# Mutations in a minibinder against a Nocardioides acetyltransferase

The target was [ribosomal protein bS18]-alanine N-acetyltransferase from Nocardioides.

Target sequence: MSLRAYEASDLPALVALERDAFADDAWSADALAELVATEGRRLVVEERDGAVVGYVLTGLAGDFVDLLRIAVTPTARRGGVASRVLDAAVQAAAGDGADRMLLEVSEANTGAHAFYLRHGFAEIDRHAGYYRDGSTALVMMRELPTPERMDP

Starting binder sequence: MSVEEMYRELRRDLVEWREEARREGDREGVVVFSHLLRYLDQVFRIYRKTGLAWDHGPIIRVIRAIALLYLREAARR

Co-folded model of the target and the binder:
């Protein structure tokens, strides 16, 4: 198993993973290709036995980074894939000079909410009724390590 | 609210916040809002090419949250 940067040859595997993980909310091949080609986007995959089992996509906005999506193949869930790709994204964002990572998650997605809390995110805002199902949107944030800060 | 309406509303606010930062000599704010405007325009271009309205709605809201966070922090300085 290994963490590595996205390669164009991964696109069919990412499309399949998207359909398995998100169904009607899955991103198309064209959307994924456009997202990864856009400046400031970073996509890291976890590969296991030649198969992509998860990925993380982020977008850099100056000193801030937006966590756009974490996807894990259903059969690999609870195996630490989400944690490993998130940790890679945190390190990459810090290396890019970002000092904070933000995301939005539906309150109804209690598993994702708990996962982000475990990884140092805290709720900083909420917006009632923002999702089509009437659920609350939670905006969460964590601080990132500063690579220039060295303990003397 | 549609993604188009969210985009136009946020873009207007970011431009106004950047101009206020410029007028007040807040050079950090000018840089922050300029980065957010660039990121927002990228998000909207992807939305237009792909049509993924619900995916881009949360992204636009996070951009606004970042801007408001900066404004609150700047007011405390």
């Amino acid at each position: 198993m290994s963490l590595r940067a996205y390669e164009a040859s991964d696109l069919p595997a990412l499309v399949a993973l998207e359909r398995d993980a998100f169904a009607d909310d899955a991103w198309s091949a064209d959307a994924l290709a456009e997202l990864v080609a856009t400046e400031g986007r970073r996509l890291v995959v976890e590969e296991r036995d030649g198969a992509v089992v998860g990925y993380v996509l982020t977008g850099l906005a100056g000193d801030f980074v937006d966590l756009l999506r974490i996807a894990v193949t259903p059969t690999a869930r609870r195996g630490g894939v989400a944690s490993r790709v998130l940790d890679a994204a945190v390190q990459a964002a810090a290396g890019d000079g970002a000092d904070r990572m933000l995301l939005e998650v539906s309150e109804a997605n209690t598993g994702a909410h708990a996962f982000y809390l475990r990884h140092g995110f805290a709720e900083i805002d909420r917006h009632a009724g923002y999702y089509r199902d009437g659920s609350t949107a939670l905006v969460m944030m964590r601080e990132l390590p500063t690579p220039e800060r060295m303990d003397p | 609210m549609s993604v188009e309406e969210m985009y136009r509303e946020l873009r207007r606010d970011l431009v106004e916040w950047r101009e206020e930062a410029r007028r007040e000599g807040d050079r950090e704010g000018v840089v922050v809002f300029s980065h957010l405007l660039r990121y927002l325009d990228q998000v909207f271009r992807i939305y237009r090419k792909t049509g993924l309205a619900w995916d881009h709605g949360p992204i636009i809201r996070v951009i606004r949250a970042i801007a408001l966070l900066y404004l609150r922090e700047a007011a405390r300085r």

All structures and effects on binding were computed rather than measured.

## V62->N

The first candidate placed asparagine at V62, in the binder's third helix, where valine lay against target residues D66, L102, L103 and E104. The mutation was predicted to leave the binder binding far less tightly. No reliable bound arrangement emerged, possibly because a polar amide was costly to bury beside L102.

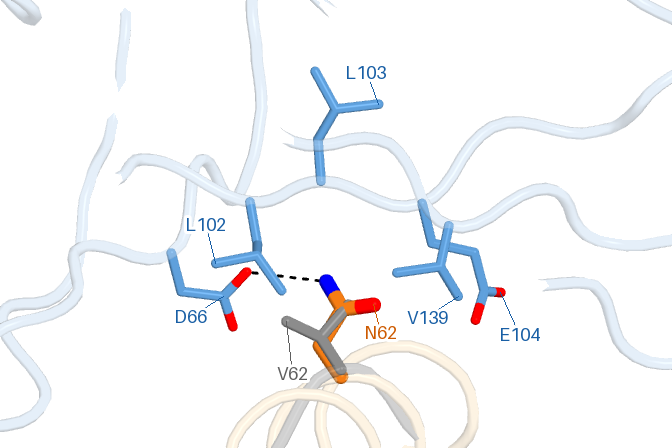
V62->N with target D66, L102, L103, E104 and V139, showing the old side chain in gray, the new one in orange and target residues in blue. Throughout, dashed lines are the polar contacts of just the one model drawn; the discussion ignores those that don't recur across predictions.

## K49->R

In the binder's second helix, K49 rested against target E34 and formed a salt bridge with it. Introducing K49->R yielded a looser binder in the prediction. Arginine kept the salt bridge but lost the packing, which may have accounted for the decline in this background.

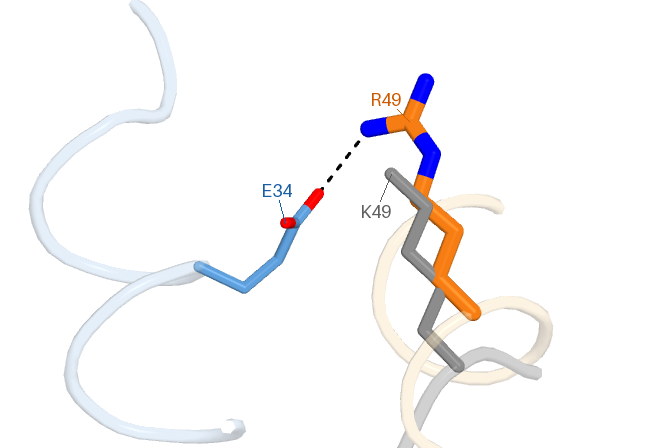
K49->R beside target E34.

## V62->I

V62->I enlarged the binder valine that touched target D66, L102, L103 and E104. The candidate's computed affinity was lower than that of the parent sequence, the best design up to that point. Isoleucine reached the same residues, but binder Y39 lost contact with target R41. Together with the asparagine result, this suggested a site suited to a small nonpolar side chain.

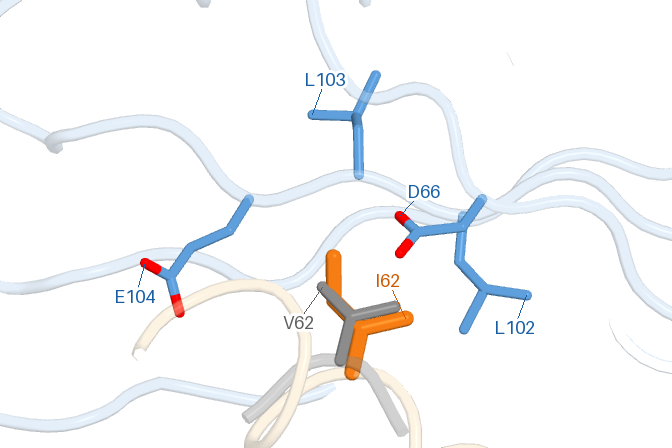
V62->I among target D66, L102, L103 and E104.

## R61->K

R61, in the binder's third helix, formed a salt bridge with target E104 and leaned on Y130. If R61->K were made, the prediction indicated, binding would be severely compromised. The candidate could not be placed with confidence. Because lysine preserved the charge, the reach and flat guanidinium group of arginine probably mattered.

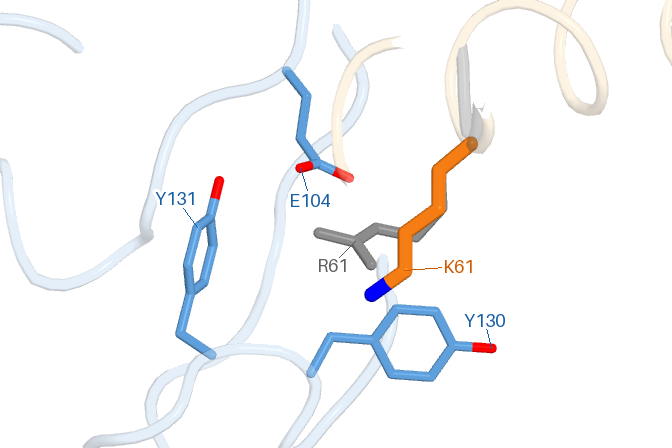
R61->K laid onto the earlier design's pose, with target E104, Y130 and Y131.

## I59->L

I59->L moved the branch point of a side chain in the binder's third helix that contacted target L68. As modelled, the mutant looked like a large step backward. No dependable complex was obtained, so contacts could not explain the loss, although the two terminal methyl groups of leucine may have fitted poorly.

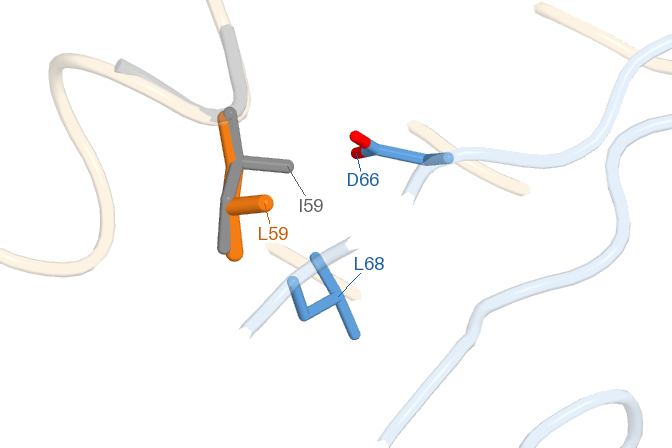
I59->L superimposed on the earlier design's pose, with target D66 and L68.

## P58->A

P58 lay early in the binder's third helix, against target E104. The binder with P58->A was predicted to outbind the parent sequence. Alanine still touched E104, while binder Q42 gained a hydrogen bond to the backbone of target E39 and binder Y39 lost contact with target R41. Alanine, which favors helices and has the backbone NH that proline lacks, may have let the helix settle differently. The mutation was carried forward.

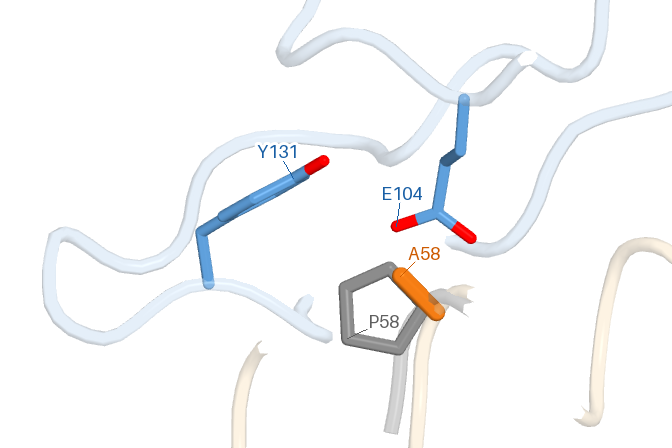
P58->A near target E104 and Y131.

## I46->V

In the new parent sequence, I46 of the second helix met target L35 and T38. I46->V was expected to leave the binder holding the target more tightly, and it was retained. Valine touched the same residues, so the contacts did not explain the gain, though a shorter side chain may have sat more comfortably against the target helix.

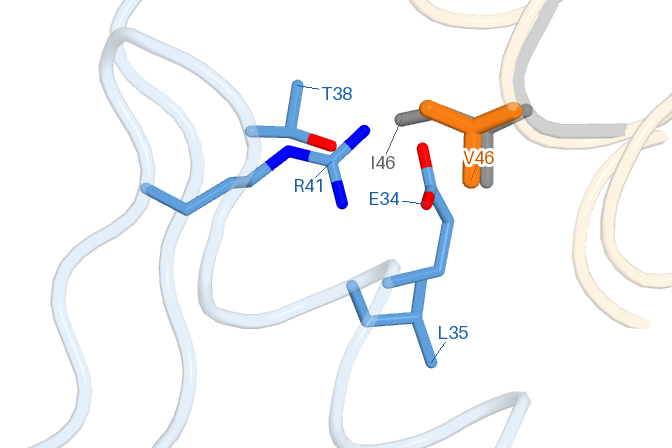
I46->V with target E34, L35, T38 and R41.

## W54->D

Near the start of the binder's third helix, W54 lay against target Y130 and Y131. Applied to the parent sequence, W54->D yielded a much looser binder in the calculation. Its position on the target was uncertain. A small, charged carboxylate presumably could not replace the broad indole surface offered to this aromatic loop.

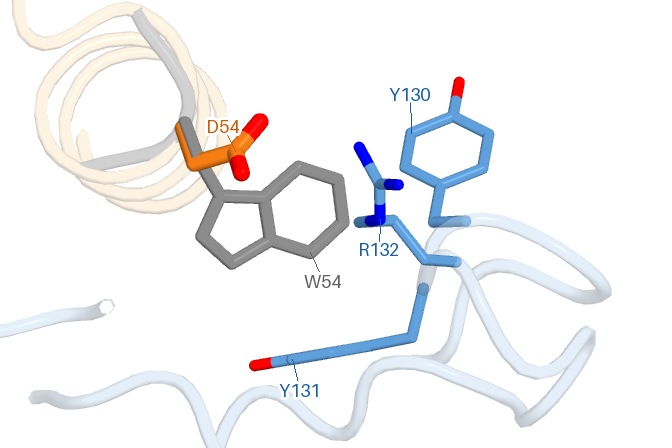
W54->D laid onto the earlier design's pose, with target Y130, Y131 and R132.

## Y39->R

Y39, in the binder's second helix, covered target G59, A61 and D66 and hydrogen-bonded to D66. The predicted affinity of the Y39->R candidate was far lower than that of the parent sequence. No well-defined complex resulted. Although arginine could in principle pair with D66, it probably made a poor substitute for a ring lying over small strand residues.

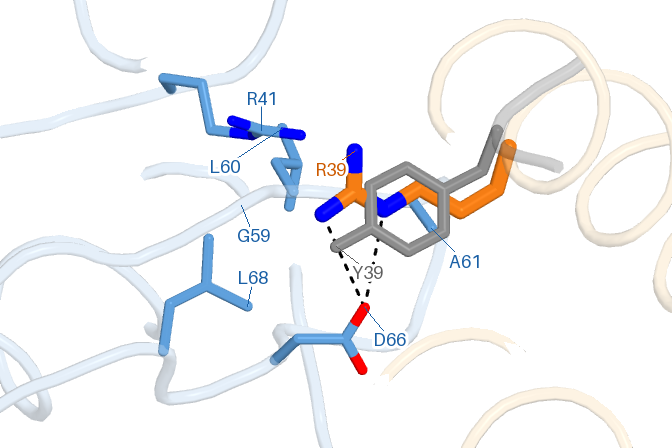
Y39->R with target R41, G59, L60, A61, D66 and L68.

## Y39->I

Y39->I exchanged the same binder tyrosine, with its contacts to target G59, A61 and D66, for an aliphatic residue. Were this mutation made, binding would be expected to suffer greatly. The binding mode was again unresolved. Hydrophobicity alone thus appeared insufficient, and both mutations pointed to a need for the ring, its hydroxyl or both.

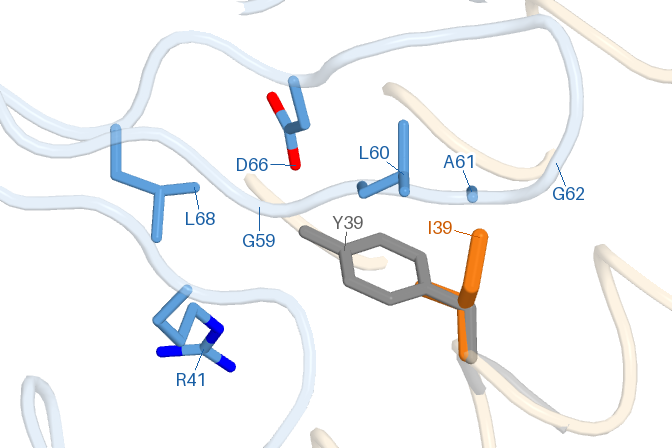
Y39->I overlaid on the earlier design's pose, with target R41, G59 to G62, D66 and L68.

## L52->V

L52, in the loop between the binder's second and third helices, rested on target W27. In the prediction, the L52->V mutant looked like a major setback. Valine only grazed target W27 and A31, although binder L69 gained a contact with target R100. The shorter side chain probably lacked the reach to cover the tryptophan.

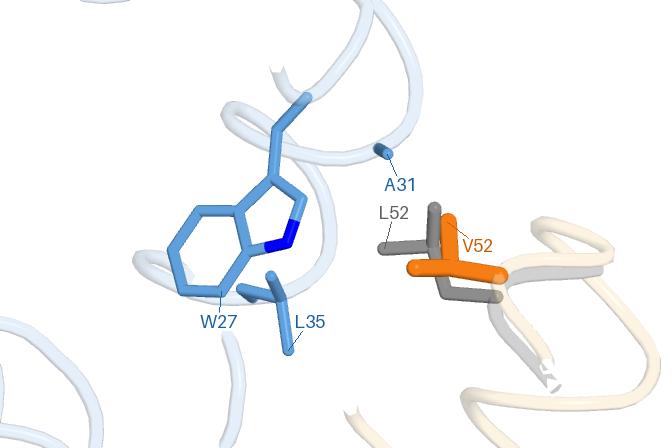
L52->V near target W27, A31 and L35.

## I66->M

I66, in the binder's third helix, contacted target F64 and L102. The binder with I66->M surpassed the parent sequence in predicted binding. Methionine kept both partners and also reached target D66, while packing against target E104 passed from binder A58 to V62. Its longer, flexible chain may have followed the strand surface more closely. The mutation joined P58->A and I46->V in the parent sequence.

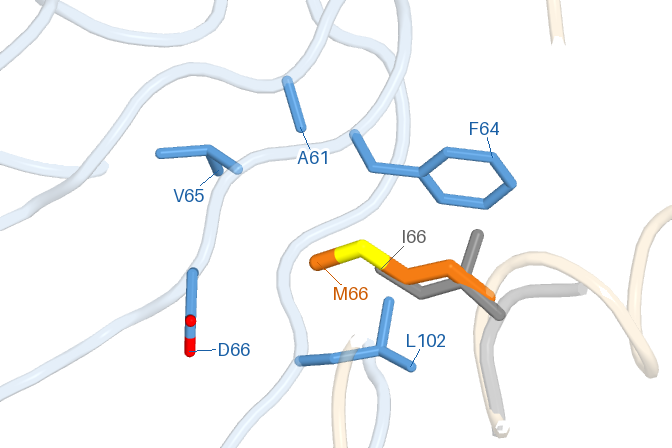
I66->M with target A61, F64, V65, D66 and L102.

## I59->N

I59->N put an amide where the binder's isoleucine touched target L68. By prediction, it left the binder binding about as tightly, and I59 was kept. Asparagine exchanged the L68 contact for a hydrogen bond to target D66. That bond may have supplied compensation unavailable to leucine, although the two mutations were tested in different parent sequences.

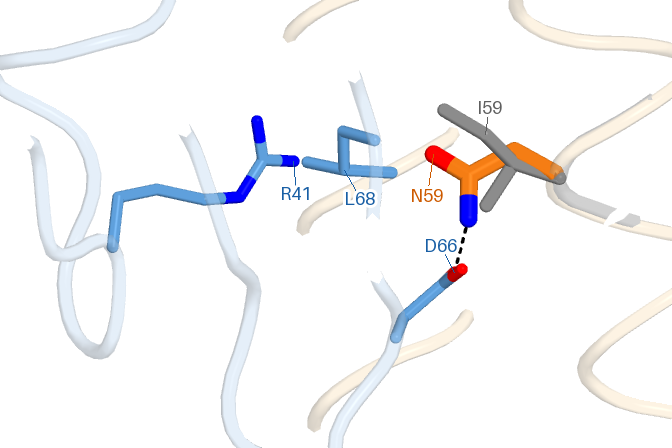
I59->N with target R41, D66 and L68.

## Q42->E

Q42, in the binder's second helix, touched target T38 and hydrogen-bonded to R41 and the backbone of E39. Q42->E yielded a binder computed to be roughly equivalent to the parent sequence, and it was not adopted. Glutamate stayed against T38 but lost the hydrogen bonds. General attraction to the positive R41 may have offset that loss.

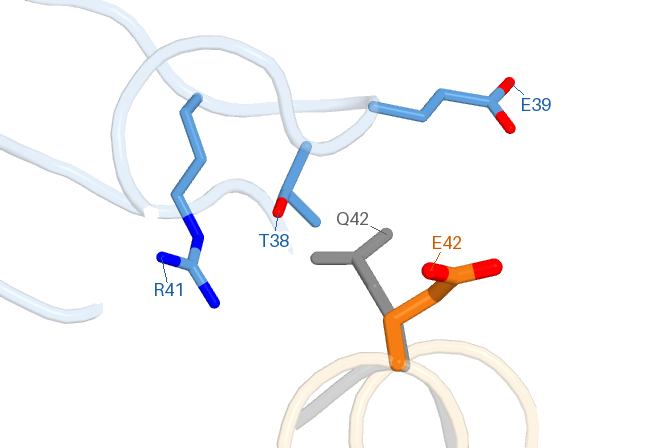
Q42->E beside target T38, E39 and R41.

## Q42->S

Q42->S shortened the binder side chain that engaged target T38, E39 and R41. The candidate's modelled affinity seemed about the same as that of the parent sequence, so glutamine remained. Serine kept only a hydrogen bond to R41, while binder Y39 and V46 gained contacts with target R41 and E34, respectively. The particular contacts of glutamine therefore appeared dispensable.

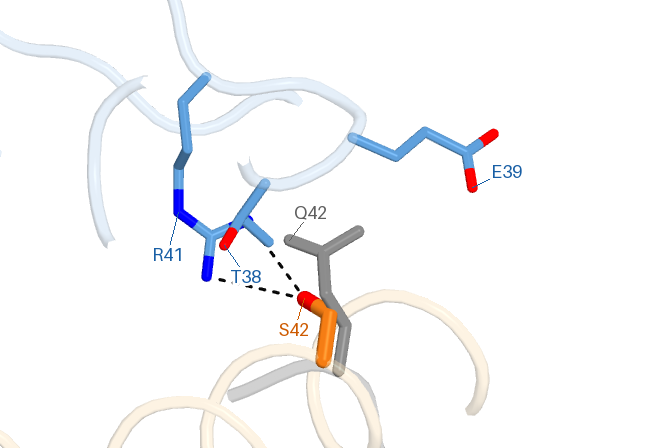
Q42->S beside target T38, E39 and R41.

## V46->D

V46->D introduced a charge where the binder's valine met target L35 and T38. If it were made, binding would be largely unaffected according to the prediction, and valine was kept. Aspartate maintained both contacts and added a hydrogen bond to T38 and a salt bridge with target R41. These bonds may only have repaid the cost of removing water from the carboxylate.

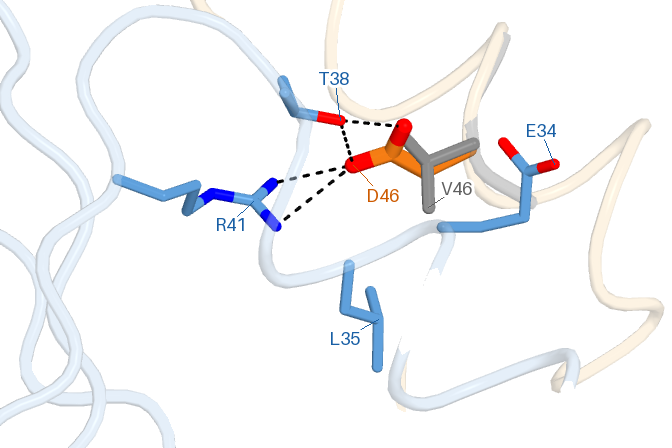
V46->D with target E34, L35, T38 and R41.

## K49->R alongside P58->A, I46->V and I66->M

K49->R was also tested in the updated parent sequence, where binder K49 still lay against target E34 and paired with its charge. This candidate approximately matched the parent sequence in predicted binding, and lysine stayed. Arginine now preserved the packing as well as the salt bridge, which might explain why the earlier penalty did not recur.

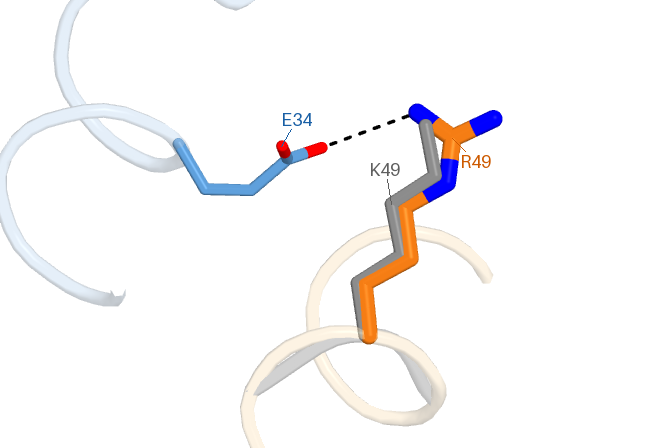
K49->R next to target E34.

## The combination of P58->A, I46->V and I66->M

The best design overall carried P58->A, I46->V and I66->M. It was predicted to bind far better than the starting design, and its interface was modelled with confidence.

Final binder sequence: MSVEEMYRELRRDLVEWREEARREGDREGVVVFSHLLRYLDQVFRVYRKTGLAWDHGAIIRVIRAMALLYLREAARR

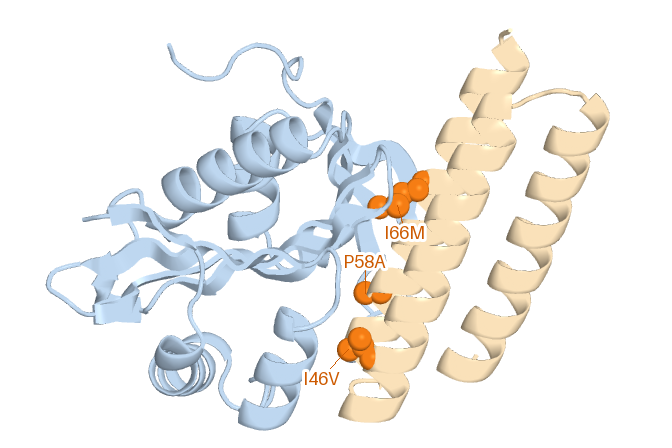
The final complex, with the target in pale blue, the binder in pale orange and side chains that differ from the start as orange spheres.

The predictions favored a binder anchored by tyrosine at 39 over target G59, A61 and D66, leucine at 52 against W27, tryptophan at 54 on the loop around Y131, and arginine at 61 paired with E104. Around target L102, they preferred a compact valine at binder position 62 and a flexible methionine at 66. Alanine was favored over proline at 58, and a short side chain over isoleucine at 46. Binder D55 and E73 formed salt bridges with target R69 and R100, respectively, but were never varied.

Polar replacements were tolerated without predicted gain at binder positions 42, 46 and 59, while lysine was the safer choice at 49. The predictions argued against removing the aromatic rings at 39 and 54, shortening 52, or making 62 larger or polar. They also disfavored lysine at 61 and leucine at 59, which suggested that on this target, matching charge or hydrophobicity was no substitute for a side chain that fitted.